# A minibinder against a UPF0102 protein

The starting design is a 66-residue minibinder with two helices joined by a long central loop. It sits against a helix and neighbouring strands of its target, the UPF0102 protein SAMN05216217_10669 from Gammaproteobacteria.

Target sequence: MTSHALGQLSERQACSLLQQAGLRLLARNYRCRLGELDLVMRDTDTVVFVEVRYRRSNRWGSAEESVDWRKRQRVVNAARHYLLTHPHLADQPCRFDVVAAAGNPEDPQNYRWIRDAFTSQ

Starting binder: MKRFLGMTREEALELALTILDEYKSGDYPESDDPDNPYAAVSTEEFKERLERKIRRQGFPDFKFPE

Computed backbone of the complex, before any changes:
Amino acid sequence: MTSHALGQLSERQACSLLQQAGLRLLARNYRCRLGELDLVMRDTDTVVFVEVRYRRSNRWGSAEESVDWRKRQRVVNAARHYLLTHPHLADQPCRFDVVAAAGNPEDPQNYRWIRDAFTSQ
Amino acid sequence: MKRFLGMTREEALELALTILDEYKSGDYPESDDPDNPYAAVSTEEFKERLERKIRRQGFPDFKFPE
């Protein structure tokens, strides 16, 4: 399975996991000039921006599970863009989550949902 | 409890100018939002909508440069 296909599968599985936990999908693959958002979800009144990370193997360590500073800034800027262009959400609380997966992307047990993984600061 | 992402005034201005440029060039994301700001009938209306949102986020005197 190609890297692209694995990314699409892991994003779909992450979305399903979050929906089973009660979150509602607002957007997938939101793109603007400032960056991209993998998933935008709603958890009751909170807007949740979710980054999905997949790795085939744990050989390479966990560096890819953390959002580096530059990528975090792009995600935060894209989230700001999203909120400013969706007026009914602009006053809602928000947070950034990570769904990290490794190994077989078809196995839901290989997924970890890290709530509030980073802040806009 | 998290505020609307903690923008500085400079960041808010840069974001607003980017969004305005996307609108003017037609290079903006598709939106399913019934209040889609890109559906504004004129650049002036679009600017007014965006100014209002930014003011609500803690910049009560925000206005696009002339």

The binder's Leu5, Leu15, Ile19, Leu50 and Ile54 lie along the target helix that carries Arg80, His81, Leu83 and Leu84. Its Asp21 and Asp27 form salt bridges with the target's Arg33.

Nothing here is measured: structures and outcomes alike come from computational prediction. Each mutant carries one or more swaps and is compared with the template, the best design so far.

## The N-terminal loop and first helix

Mutant 1 combines L5P, M7I and P37L, which appear to impair predicted binding. In the template, Leu5 packs against the target's Ala79, Arg80, Leu83 and Cys94, and its backbone hydrogen-bonds to Arg80 and Ser120. Binder Met7 and Pro37 touch the target's Arg80 and Thr85, respectively. Proline lacks a backbone NH, making L5P a plausible culprit, but the mutant cannot be placed reliably and no swap is isolated.

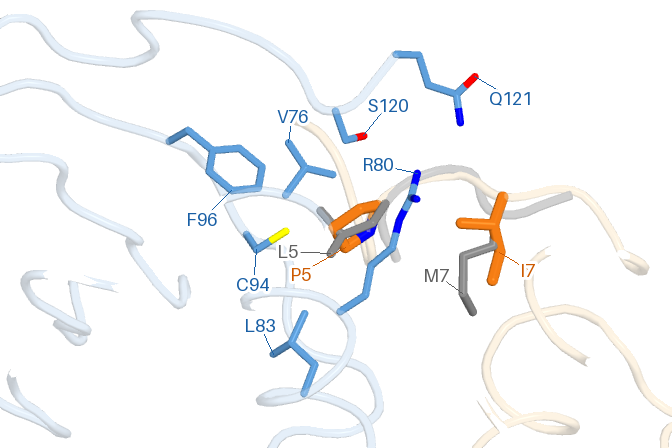
L5P and M7I near target Arg80, Leu83 and Cys94, with old side chains gray, new ones orange and target residues blue. Each close-up shows one of several predicted models, with close polar atoms joined by dashes; the description keeps to bonds found in a majority of the models.

For mutant 2, L15Y, the computed strength of binding shrinks. Leu15, on the first helix, fits against the target's Arg80, His81 and Leu84. Tyrosine may be too bulky there, although the predicted placement is too uncertain to show this.

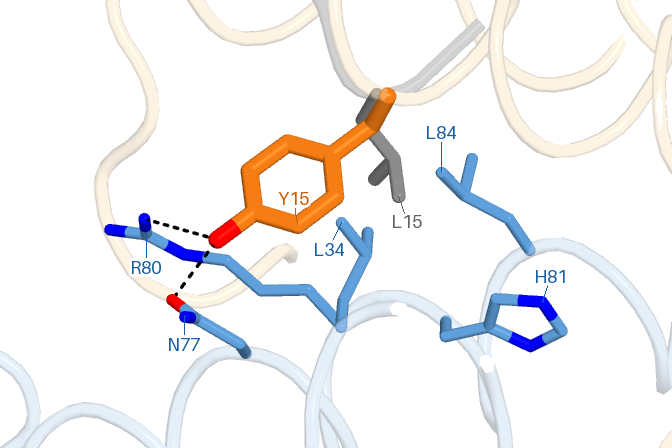
L15Y with target Arg80, His81 and Leu84.

## The central loop

Mutant 3, with S25T and D33L, is predicted to outbind the template. Thr25, at the end of the first helix, keeps serine's hydrogen bond to target Arg33. Binder position 33 leaves the target's His86 for Leu25 and Ala27, a nonpolar strand surface that should suit leucine. Alongside it, binder Asp32 gains hydrogen bonds to the target's Arg28 backbone and Asn29, while binder Glu22 loses one to the Arg33 backbone. The loop's new seating probably explains the gain, and both swaps are carried forward.

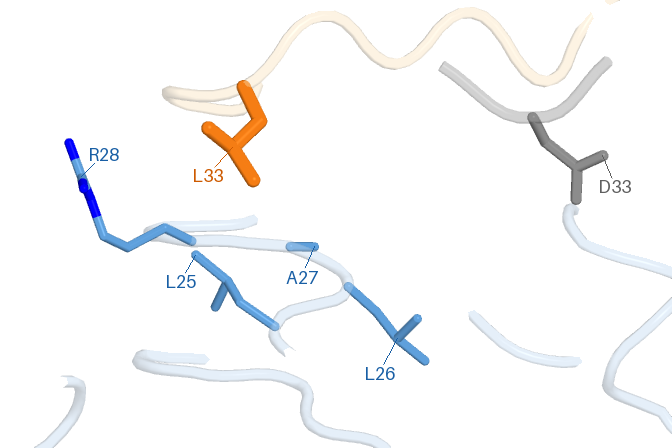
D33L with target Leu25 and Ala27, the old binder overlaid on the new pose.

Given L33V and Q57R in mutant 4, the model would expect diminished binding. Val33 still reaches the target's Leu25 and Ala27. On the second helix, Arg57 trades glutamine's hydrogen bond to target Asp91 for a salt bridge but stops packing on Ala90. Either the shorter valine or that lost packing could be responsible.

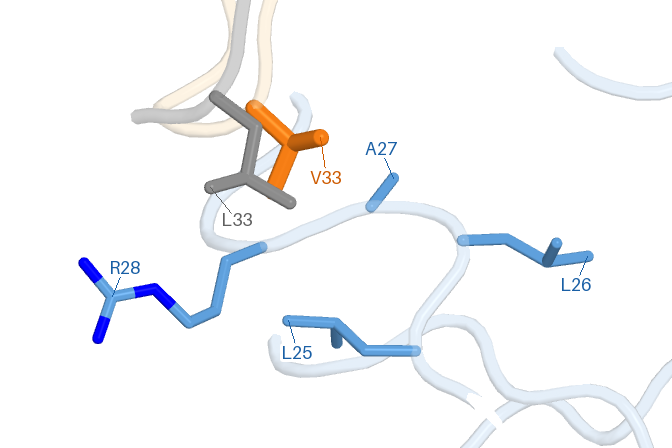
L33V with target Leu25 and Ala27.

Mutant 5's swap, D35K, appears to weaken modelled binding. Asp35 packs against and hydrogen-bonds to the target's His86, whereas lysine finds no lasting partner. A short hydrogen-bond acceptor seems better suited to this histidine than a long, positive side chain.

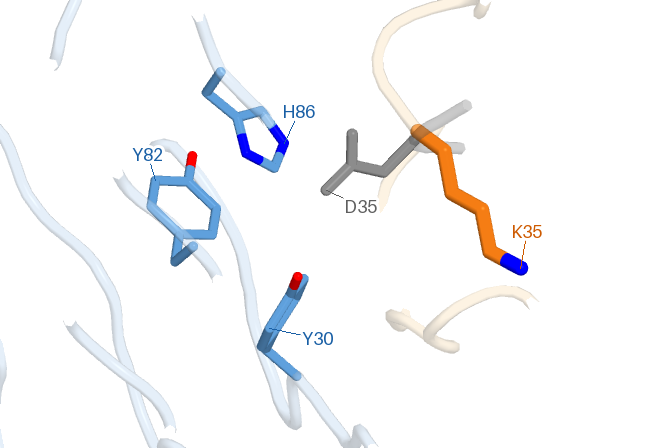
D35K with target Tyr30, Tyr82 and His86.

For mutant 6, N36S, the predicted strength of binding grows. Neither asparagine nor serine holds a contact with the target, so the contacts offer no explanation. The swap joins the template.

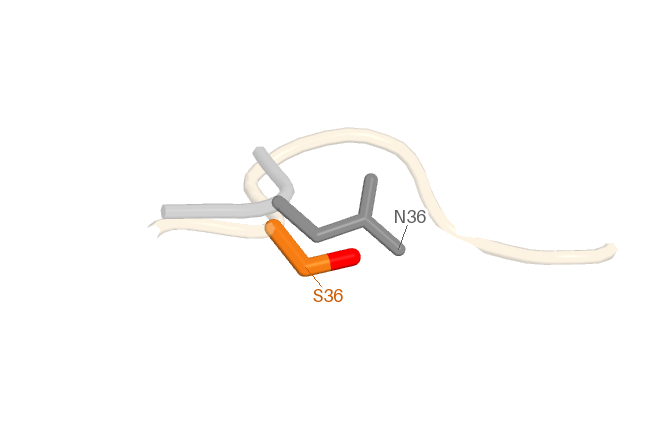
N36S, with no target residue near enough to draw.

Mutant 7, with D27E and L33A, underperforms the template in the prediction. Glu27 keeps the salt bridge to target Arg33 but loses aspartate's packing against it. Ala33 only grazes the target's Leu26 and Ala27, and binder Asp32 loses its salt bridge to target Arg31. As in mutant 4, a smaller side chain may anchor the loop less well, though neither mutant tests this alone.

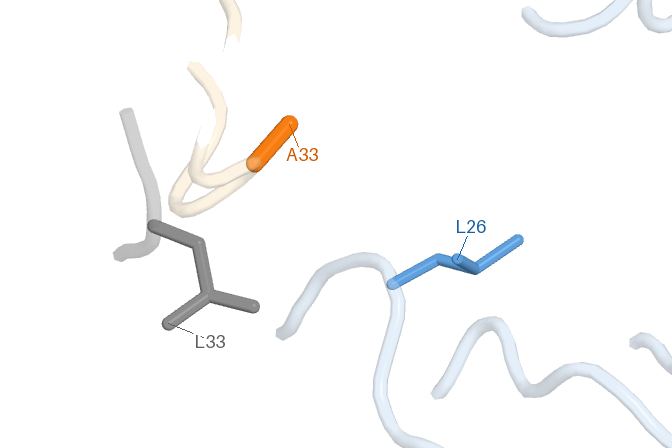
L33A with target Leu26, the old binder overlaid on the new pose.

## The loops and the flanking helices

Given P29I and Q57Y in mutant 8, the model would expect greatly diminished binding. Pro29 nestles against the target's Tyr30, Cys32 and His81, and isoleucine keeps none of these contacts. Tyr57 rests on target Ala90 in place of the hydrogen bond to Asp91. The binder shifts, and its Glu30 lets go of target Arg31. Proline's rigid ring may hold the loop in shape, but either swap could contribute.

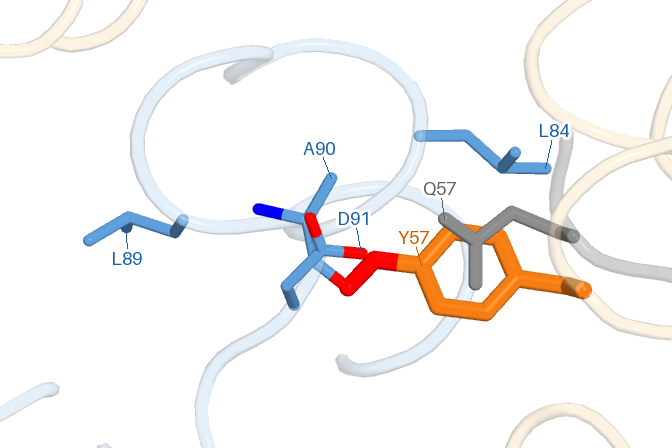
Q57Y with target Leu84, Ala90 and Asp91.

In mutant 9, F4R and E22K appear to impair predicted binding severely. Phe4 covers the target's Leu83 and Leu84, while arginine turns to Asp91. Lys22 loses glutamate's hydrogen bond to target His81 and puts a positive charge beside Arg33. The binder moves, pulling its Leu15 off His81 and Leu84. New contacts near the N-terminus apparently cannot repay these losses.

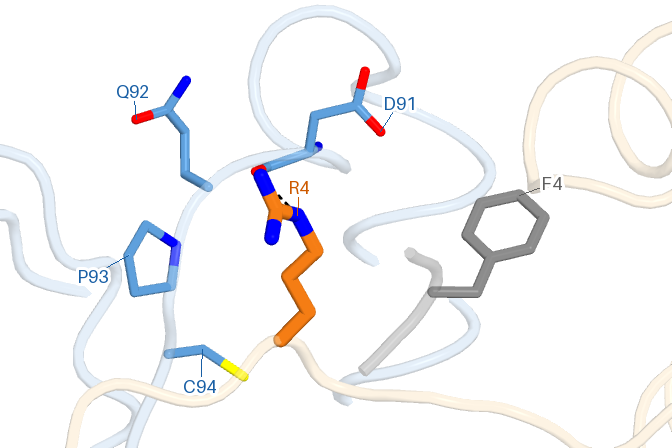
F4R with target Asp91, Pro93 and Cys94, the old binder overlaid on the new pose.

For mutant 10, with R3A, M7I and K53T, the computed strength of binding grows. Position 3 has no stable target contact before or after. Ile7 packs on target Arg80 as methionine did, and Thr53 takes over lysine's place against Leu84 and Pro87. Binder Ser31 gains a hydrogen bond to the target's Arg28 backbone. Shedding positive charge may help against an arginine-rich surface, but credit cannot be divided. All three swaps are kept, which also suggests that M7I was not the main problem in mutant 1.

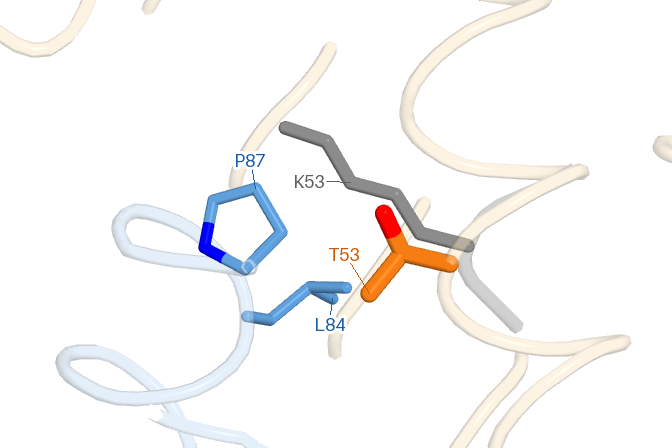
K53T with target Leu84 and Pro87.

Mutant 11, with I7Q, D32Q and T53V, is predicted to fall far below the template. Positions 7 and 53 keep their partners. Binder Asp32, however, ties the loop to the target's Arg28, Asn29 and Arg31, despite lying near the like-charged target Glu11. Glutamine loses all of this, and the backbone bond from binder Glu30 to Arg31 goes too. D32Q is therefore the likeliest cause.

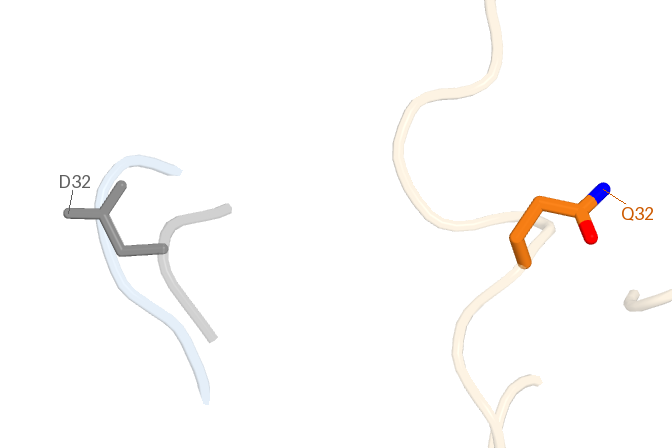
D32Q with no target residue near enough to draw, the old binder overlaid on the new pose.

Given E30P, I54L and Q57W in mutant 12, the model would expect weaker binding. Leu54 stays on target Leu84. Trp57 gives up the bond to Asp91 but spreads over the target's Arg80, Leu83, Leu84 and Ala90. Meanwhile, Pro30 loses glutamate's backbone hydrogen bond and salt bridge to target Arg31. The added packing does not seem to make up for the lost polar contacts.

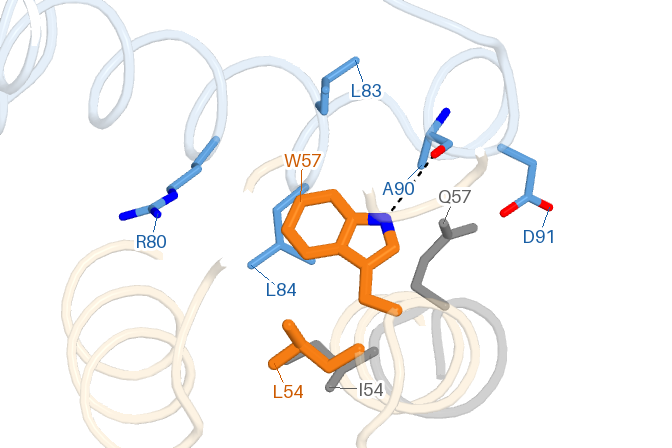
Q57W and I54L with target Arg80, Leu83, Leu84 and Ala90.

In mutant 13, D27Q and T53F appear to reduce modelled binding sharply. Gln27 offers target Arg33 a hydrogen bond in place of a salt bridge. Phe53 adds the target's Leu83 and Ala90 to threonine's partners, Leu84 and Pro87. The lost charge, crowding by the ring, or both may outweigh the extra contact.

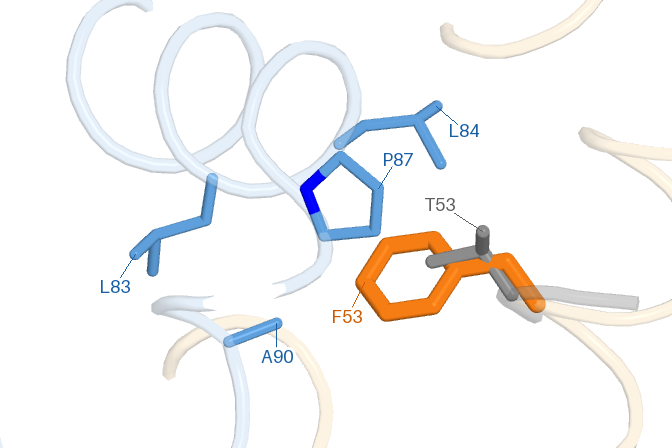
T53F with target Leu83, Leu84, Pro87 and Ala90.

## The N-terminal and central loops

For mutant 14, with F4R and D27E, the predicted strength of binding shrinks. Glu27 preserves the salt bridge to target Arg33. Arg4 abandons the target's Arg80, Leu83 and Leu84 for the backbone of Asp91. Losing the aromatic packing probably matters, although D27E also appeared in the weaker mutant 7.

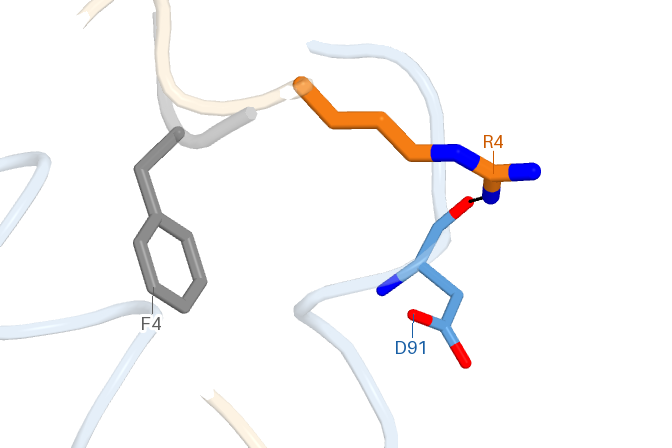
F4R with target Asp91, the old binder overlaid on the new pose.

Mutant 15, with E30P alone, underperforms the template in the model. Proline has neither the backbone NH nor the charge to pair with target Arg31 as glutamate does. Binder Ser31 and Asp32 also lose their bonds to the target's Arg28 backbone, suggesting that these loop residues hold on as a unit. This swap could by itself account for mutant 12's decline.

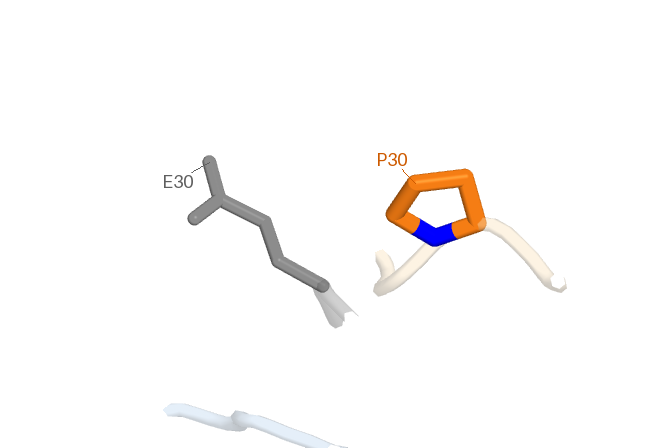
E30P with no target residue near enough to draw, the old binder overlaid on the new pose.

Given F4D and D32Q in mutant 16, the model would expect much weaker binding. Asp4 exchanges phenylalanine's packing on the target helix for a backbone hydrogen bond to target Ser120. Gln32 again detaches, binder Glu30 loses target Arg31, and the whole binder shifts. The resemblance to mutant 11 points to D32Q, with F4D possibly adding to the loss.

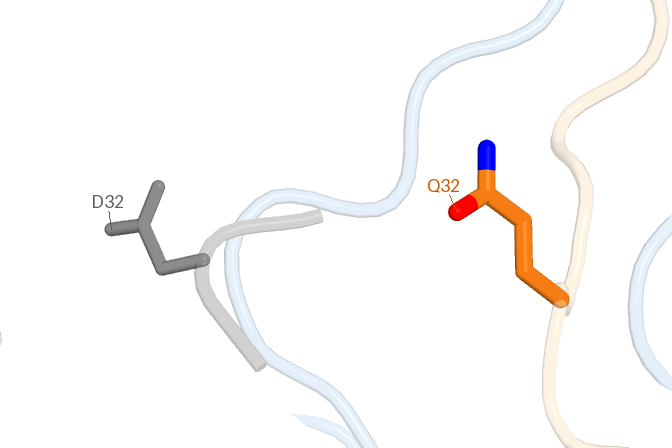
D32Q with no target residue close enough to show, the old binder overlaid on the new pose.

## The whole interface

The best design is mutant 10, which carries R3A, M7I, S25T, D33L, N36S and K53T. Its interface is modelled with confidence, and it is predicted to bind far better than the starting design.

Final binder: MKAFLGITREEALELALTILDEYKTGDYPESDLPDSPYAAVSTEEFKERLERTIRRQGFPDFKFPE

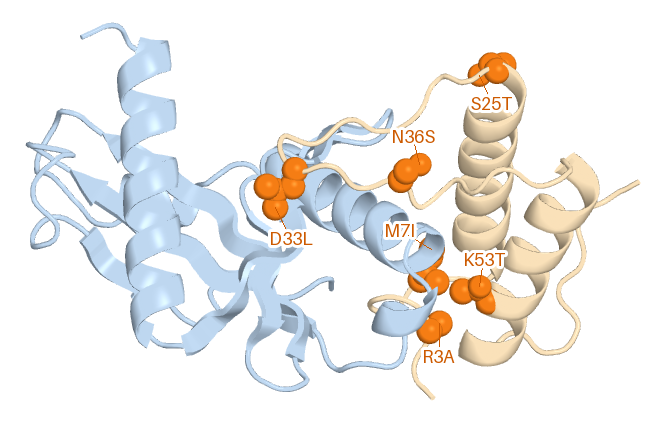
The final complex, with the target pale blue, the binder pale orange and the side chains changed from the start as orange spheres.

Against the target helix from Arg80 to Leu84, the predictions favor nonpolar side chains that fit closely: Phe4, Leu5, Ile7, Leu15, Ile19 and Ile54. Along the target's strands, they favor a central loop with Pro29, acidic Glu30 and Asp32 facing Arg31, a backbone free to hydrogen-bond, and Leu33 on the Leu25 and Ala27 patch. The preferred polar pairings are binder Asp27 with target Arg33, Glu22 with His81, Asp35 with His86, and Gln57 with Asp91.

The clearest swaps to avoid, each tested alone, are tyrosine at binder position 15, proline at 30 and lysine at 35. Evidence from combined swaps also argues against a charge at 4, neutralizing 27 or 32, shrinking 33, and aromatic rings at 53 or 57.